# Shaping a helical minibinder against RecX

The surface covered by this binder lies mainly along a helix near the N terminus of the regulatory protein RecX from a Gammaproteobacteria bacterium. Leucine and methionine side chains form a hydrophobic patch there, edged by lysines, arginines, an aspartate and a serine. The binder, a 66-residue miniprotein, reached this surface with three helices.

Target sequence: MKILDEPKAIRLKIMDFLSRREHSSKEIFQKMSQRVESKELLEDSINELVEDGLLSDERFAESYFQSRKNRGFGPLRIKNELIQRGVKESIFNSIQADTEWSFYALEVLEKKTNGKKPEEMKEILKLKKFLNYRGFEFEDIDKAFSMLNKENL

Starting binder sequence: MPNLTPAQRQLIEDLEEFERVRWLAEAESRRAGPEAAEEFLASLATDEDSELAKAFMARFSSDDDQ

A model of the two together, with the target as the first chain:
């Protein structure tokens, strides 16, 4: 692994990562921290790329959010994952503001049950725990069960 | 809509990567002129440690295409 000690080399390597996908500033710092002689130069380069608009927590968060939502994860889990990756909670709140999570919880529930209504309480509780583990809130889980029980329209 | 073949998925991914590289190069040209953009593009094409170059090399070193 080559240790980078000049701003130009640091910038080019960060842009190499960005050529593959959006990243958060925290992700870039973590990927670069073992590659640089000076963490101060790394932070300067990150700040410059943010000012230039090439590095954006907002774009990263939108891409990550859509990917995880489409894989059947709920808002509590996605929020925690974004926060761990350095994205402010306010950014997550803005991105998800128009999302009706009960419909996504229903989609996951339908896949898990093959569209059949669970009748036994033990099965229902296991499914609610599964959806909660996926990051859905109980209000949205309850709505999803109500929608499943009323038949898929 | 329908499931994409592995080759179709790879083409879409290649186009997305191309657009990202182009966008980065244009931004670099606006910031510091065309020579800076050229240096960036050269770094992706010639540095075997680059993430883009590694992705290309992995594709051509594998015979898993369908």
């Amino acid at each position: 692994m080559k240790i980078l000690d000049e701003p130009k080399a640091i910038r080019l390597k960060i842009m190499d990562f960005l050529s593959r996908r959006e990243h958060s500033s925290k992700e870039i710092f973590q990927k670069m921290s073992q590659r640089v002689e000076s963490k101060e130069l790394l932070e300067d380069s990150i700040n410059e790329l943010v000012e230039d608009g090439l590095l954006s927590d907002e774009r990263f968060a939108e891409s990550y959010f859509q990917s995880r939502k489409n894989r059947g994860f709920g808002p509590l889990r996605i929020k925690n994952e974004l926060i761990q990756r350095g994205v402010k909670e306010s950014i997550f709140n803005s991105i998800q503001a128009d999302t009706e999570w009960s419909f996504y919880a229903l989609e996951v529930l339908e896949k898990k049950t093959n569209g059949k209504k669970p009748e036994e309480m033990k099965e229902i509780l296991k499914l609610k725990k599964f959806l909660n583990y996926r990051g859905f809130e109980f209000e949205d889980i309850d709505k999803a069960f109500s929608m499943l029980n009323k038949e898929n329209l | 809509m329908p499931n994409l073949t592995p080759a179709q998925r790879q083409l879409i991914e290649d186009l997305e990567e191309f657009e990202r590289v182009r966008w980065l190069a244009e931004a670099e040209s606006r910031r510091a002129g065309p020579e800076a953009a050229e240096e960036f593009l050269a770094s992706l094409a010639t540095d075997e440690d680059s993430e883009l170059a590694k992705a290309f090399m992995a594709r051509f070193s594998s015979d898993d295409d369908q």

None of the structures or effects described here was tested experimentally; all are computational predictions. At each step, a script introduced one or two mutations into the best design so far, the incumbent.

In the starting model, binder W23, L24, A27 and F40 lay over the patch formed by target L12, M15, L18 and L54. Around it, binder E17, E28, E39 and E51 formed salt bridges with target R20, R11, K8 and K13, respectively.

## Around target S19 and R20, and the binder's ends

The first step was L52H, in the binder's third helix. One would expect this variant to bind about as tightly as the starting design. Leucine had offered only a backbone hydrogen bond to target D16, whereas histidine hydrogen-bonded to target S19 and rested against both S19 and R20. Binder A27 meanwhile lost contact with target L54, which may have offset the gain. The starting design remained the incumbent.

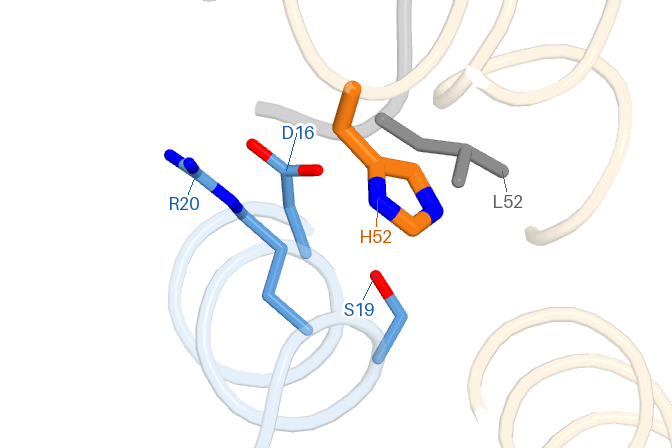
L52H is shown with the old side chain in gray, the new one in orange, and target D16, S19 and R20 in blue. Dashes in these pictures mark polar contacts in a single prediction; a bond that most other predictions lack is treated as absent in the text.

Carrying E17I, in the first helix, the modelled complex appeared more stable than the starting one. The glutamate's salt bridge to target R20 disappeared, and isoleucine only grazed target S19 and R20, so the contacts alone do not explain the gain. Perhaps the ion pair had not repaid the cost of partly desolvating a carboxylate. The E17I variant became the incumbent.

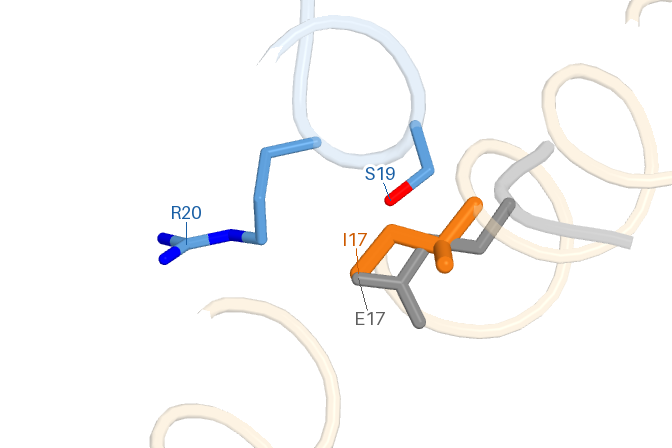
E17I is shown beside target S19 and R20.

When R31E/L52E was introduced, predicted binding was greatly weakened. Binder R31, in the first helix, had leaned on target R11 despite their shared charge, and the backbone of L52 had bonded to target D16. The variant could not be placed reliably on RecX, so there were no new contacts to read. A carboxylate at position 52 might be repelled by target D16, but neither mutation was tested alone. Both were discarded.

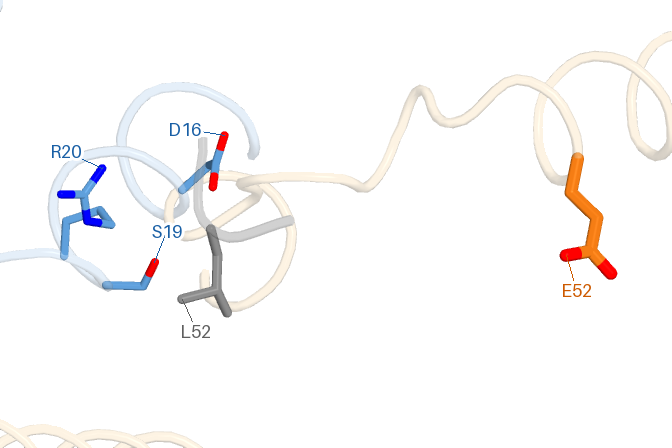
L52E is shown near target D16, S19 and R20, with the variant superposed on the earlier design's pose.

Next came N3R, in the binder's N-terminal loop. One would expect it to bind about as tightly as the incumbent. Neither asparagine nor arginine made a lasting contact with RecX, so the added charge had no evident partner, and N3 stayed.

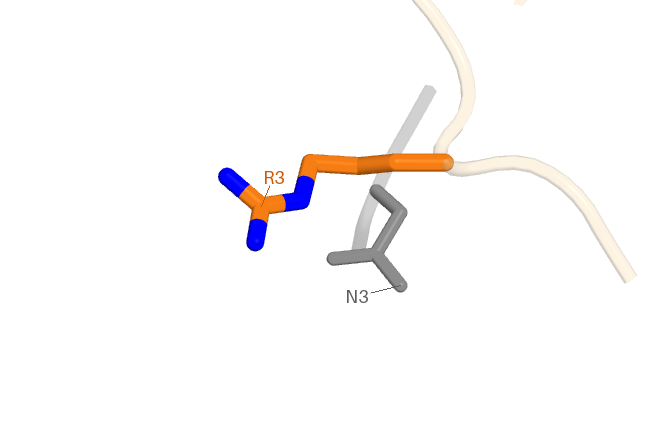
N3R is shown with the old binder superposed on the new pose and no target residue near enough to draw.

With L52H/S61G, both in the third helix, the computed complex appeared more stable than the incumbent's. In place of leucine's backbone bond to target D16, histidine hydrogen-bonded to both target S19 and R20 and lay against the arginine. Binder E51 also settled against target R20 as A55 drew away, and binder K54 came near the like-charged target K13. Position 61 had no persistent contact as either serine or glycine.

An imidazole can both donate and accept hydrogen bonds, which plausibly suits this polar end of the target helix. L52H alone had been neutral in the starting design, however, so its value may depend on I17 or G61. Both mutations were carried forward alongside E17I.

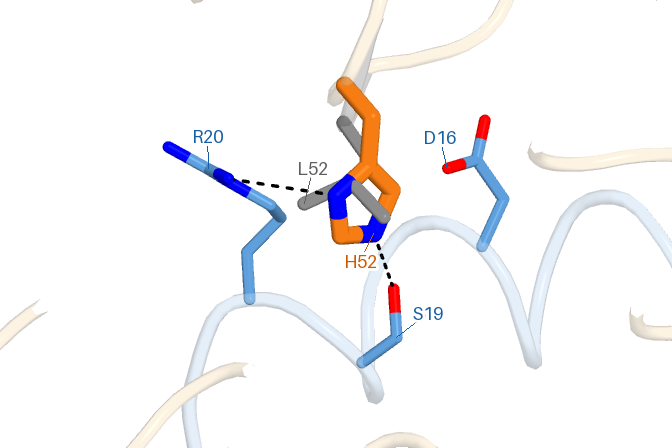
L52H is shown with target D16, S19 and R20.

## Along the first helix

Introducing L11F/I17F weakened predicted binding. Binder position 11 stayed clear of the target, while phenylalanine at 17 pressed on target S19 and R20, which isoleucine had only brushed. Binder H52 lost its hydrogen bond to that serine and its packing against that arginine, suggesting that the two rings competed for the same corner. The pair was not kept.

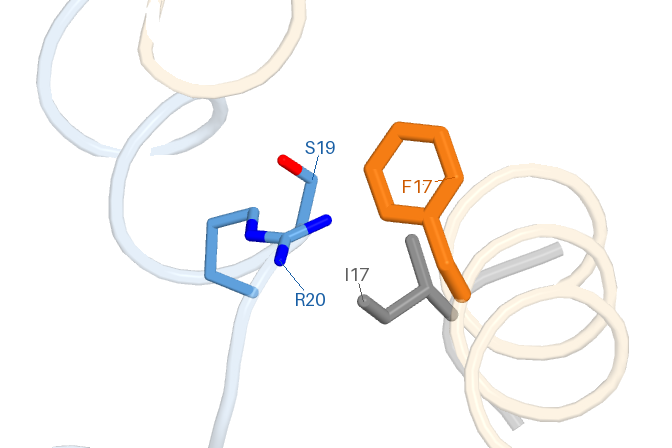
I17F is shown next to target S19 and R20.

L11F was then tried alone, and one would expect this variant to bind about as tightly as the incumbent. Neither side chain engaged RecX steadily, and a new hydrogen bond from binder R20 to the backbone of target R21 brought no evident benefit. Leucine was retained.

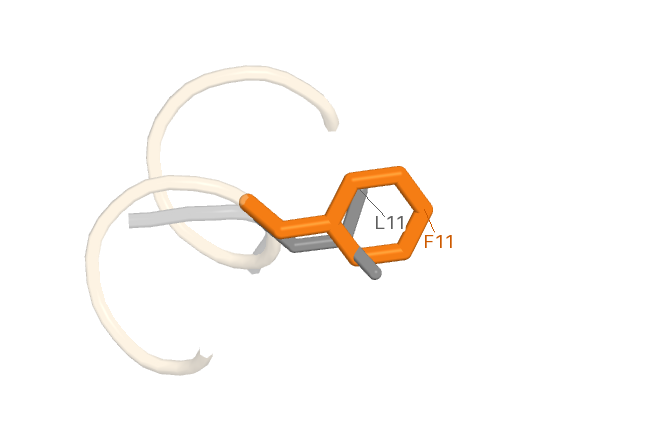
L11F is shown with no target residue close enough to draw.

Carrying I17F alone, the modelled complex appeared less stable than the incumbent's, which pointed to this mutation as the liability in L11F/I17F. The ring rested on target S19, but binder E51 lost its salt bridge to target K13 and its packing on D16, and binder D47 approached that same aspartate. A bulky group at 17 may gain local contact at the cost of shifting the third helix. I17 stayed.

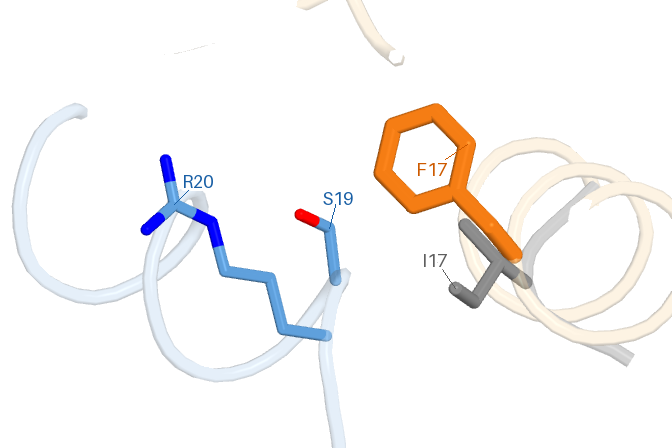
I17F is shown against target S19 and R20.

## The third helix and its neighbours

When A55D was introduced into the third helix, predicted binding was essentially unchanged. Alanine had hardly reached target R20, whereas aspartate lay against it and formed a salt bridge. Binder D49 also gained a salt bridge to target K13. Surface ion pairs often yield little because water already solvates both partners well, which may have been the case here. The mutation was not adopted.

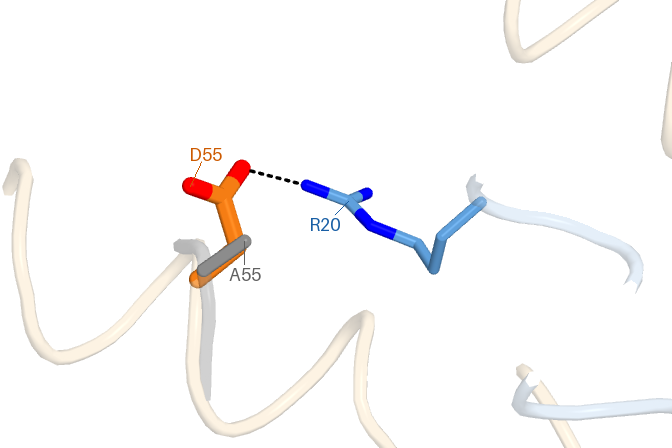
A55D is shown with target R20.

The next step was the reversion H52L. One would expect this variant to bind more weakly than the incumbent. The hydrogen bonds to target S19 and R20 disappeared, leucine made only glancing contact with target D16, and binder E51 lost its salt bridge to target K13. Because G61 was still present, this step isolated the histidine's contribution in this background. H52 was kept.

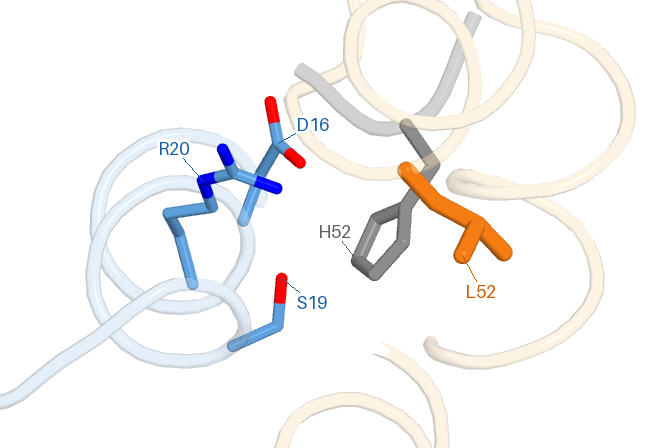
H52L is shown near target D16, S19 and R20.

With I17W/E51F, the computed complex appeared less stable than the incumbent's. Tryptophan touched target S19 more fully than isoleucine had and hydrogen-bonded to it, while binder H52 lost its own bond to that serine. Binder E51 had paired with target K13, bonded through its backbone to D16, and lain across target D16, F17 and R20. Phenylalanine held none of these contacts, and the backbone bond from binder D49 to target K13 also went. Either mutation could have been responsible, and neither was kept.

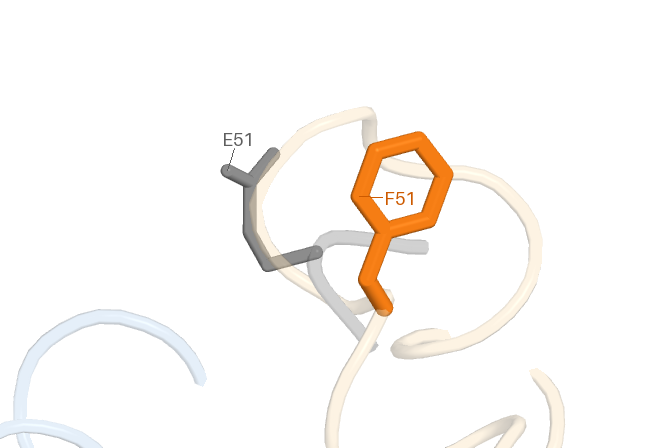
E51F is shown with the old binder superposed on the new pose and no target residue within drawing range.

## The second helix at target K8 and L12

Introducing E39Q into the second helix left predicted binding much as it was. Glutamate had lain against target K8 and L12 and formed a salt bridge with the lysine, while the neutral glutamine only skimmed both. That ion pair therefore seemed to contribute little. The incumbent stood.

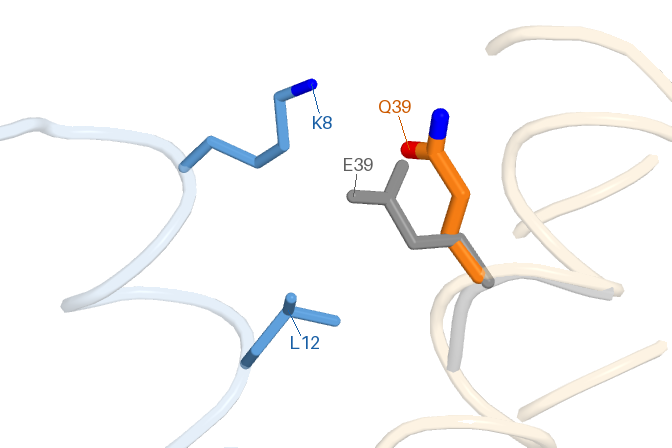
E39Q is shown beside target K8 and L12.

E39F followed, and one would expect it to bind about as tightly as the incumbent. Phenylalanine kept contact with target L12, a reasonable hydrophobic partner, but gave up target K8. With an acid, an amide and an aromatic ring all faring alike, position 39 looked like a tolerant edge of the interface. E39 remained.

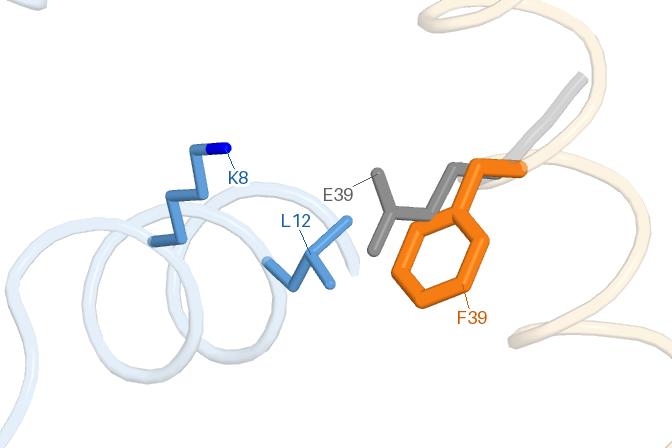
E39F is shown with target K8 and L12.

## Across the first and third helices

Carrying I17F/E19D, both in the first helix, the modelled complex appeared less stable than the incumbent's. Binder position 19 made no regular contact with either acid, and this time phenylalanine merely grazed target S19. Binder E51 lost its salt bridge to target K13, and H52 its hydrogen bond to target R20. The result resembled that of I17F alone, so there was no need to invoke E19D to explain it. Both were dropped.

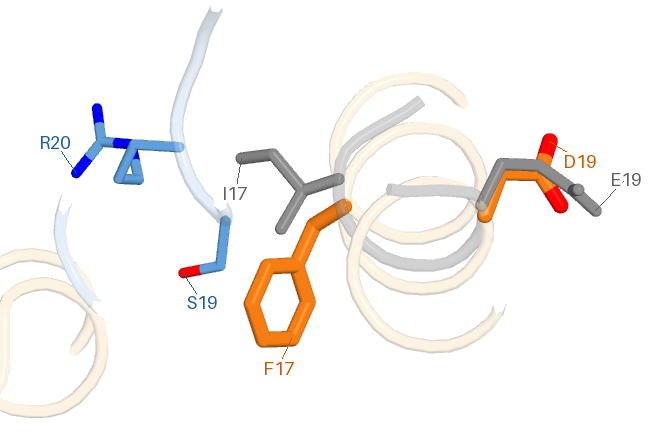
I17F/E19D is shown with target S19 and R20.

When F60Y/D63G was introduced near the end of the third helix, predicted binding was essentially unchanged. Neither position held on to RecX before or after, so the added hydroxyl and the removed carboxylate presumably had little to act on. The incumbent was retained.

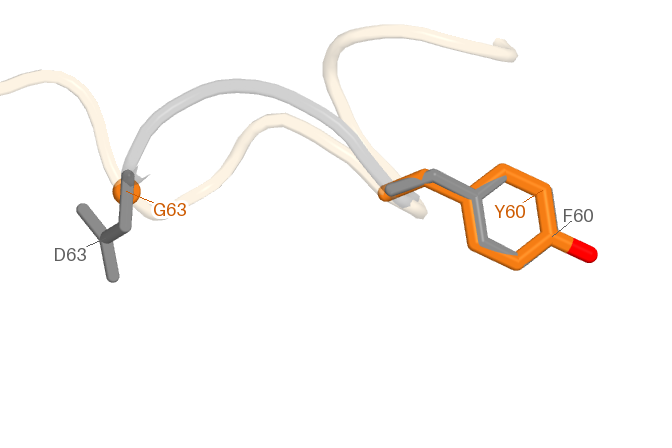
F60Y/D63G is shown with no target residue near enough to draw.

E51K reversed a charge in the third helix. One would expect this variant to bind more weakly than the incumbent. Lysine kept none of the glutamate's contacts with target K13, D16, F17 and R20. Binder D49 exchanged its backbone bond to target K13 for a salt bridge, and H52 lost its hydrogen bond to target R20. A positive side chain is probably unwelcome between target K13 and R20, although phenylalanine had also disengaged here, so losing the glutamate may matter in itself. E51 stayed.

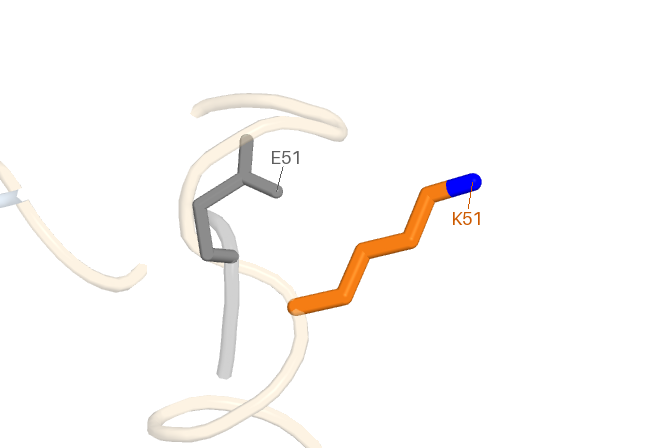
E51K is shown with the old binder overlaid on the new pose and no target residue close enough to draw.

With I17V/R20Q, in the first helix, the computed complex appeared about as stable as the incumbent's. Valine, compact and branched like isoleucine, rested against target R20. The binder's own R20 had hydrogen-bonded to the backbone of target L18, lain against target S19, R21 and E22, and formed a salt bridge with that glutamate. Glutamine preserved the backbone bond and the serine contact, and replaced the salt bridge with a hydrogen bond. Both substitutions seemed to conserve the useful chemistry, though they were only tested together. Neither was adopted.

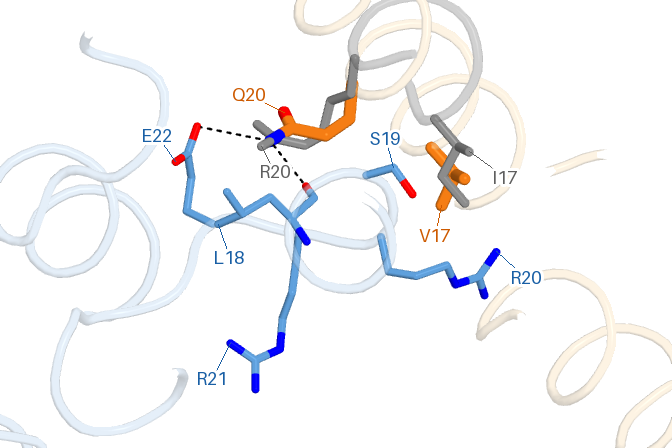
I17V/R20Q is shown with target L18, S19, R20, R21 and E22.

Introducing V21G/E51K greatly weakened predicted binding. Glycine gave up the valine's light touch on target S19, and lysine again found no stable partner. Binder A27 left target L54, while binder D49 and H52 lost their hydrogen bonds to target K13 and S19, respectively. The decline was larger than with E51K alone, suggesting an added cost from V21G, perhaps because glycine loosened the first helix. The pair was rejected.

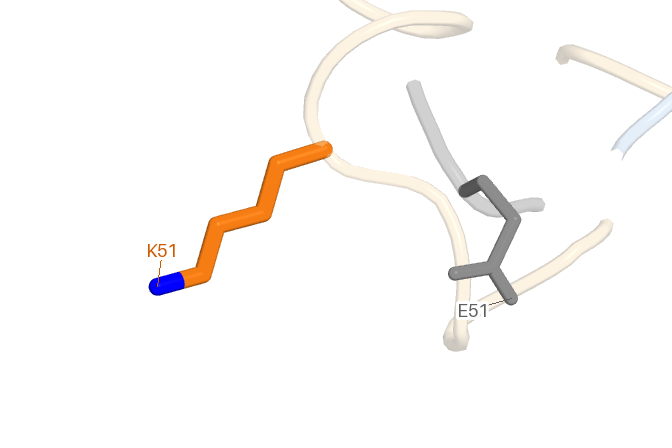
E51K is shown with the old binder superposed on the new pose and no target residue in drawing range.

## The whole interface

The best design of the run was E17I/L52H/S61G. It was predicted to bind better than the starting design, and its interface was modelled with confidence.

Final binder sequence: MPNLTPAQRQLIEDLEIFERVRWLAEAESRRAGPEAAEEFLASLATDEDSEHAKAFMARFGSDDDQ

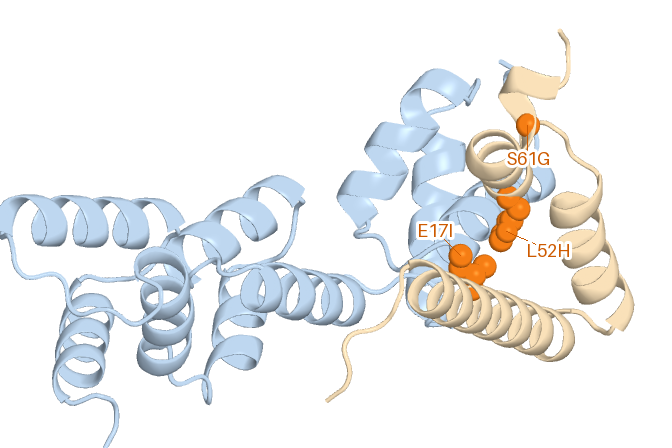
The final complex is shown with the target in pale blue, the binder in pale orange, and the side chains that differ from the start as orange spheres.

In the final model, binder W23, L24, A27 and F40 still covered the hydrophobic patch of target L12, M15, L18 and L54, with binder E28 paired to target R11 and binder L44 against target D16. These positions were never mutated, so the case for keeping them rests on their contacts alone.

The clearest preferences lay along the target helix from K13 to R20. The predictions favored glutamate at binder position 51, reaching target K13, and, with I17 and G61 present, histidine at 52, hydrogen-bonding to target S19 and R20. At binder position 17 they favored a compact aliphatic residue: isoleucine, with valine tolerated alongside R20Q. Binder position 20 appeared suited to a long polar side chain able to reach the backbone of target L18 and its E22. Position 39 was permissive, and an extra salt bridge from 55 gained nothing evident, nor did the mutations at 3, 11, 60 and 63.

The predictions argued against a bulky aromatic at 17, lysine at 51 and a return to leucine at 52. They also disfavored R31E/L52E and I17W/E51F as pairs, and probably glycine at 21. On this surface, they favored keeping binder E51 and H52 seated over adding bulk or charge beside them.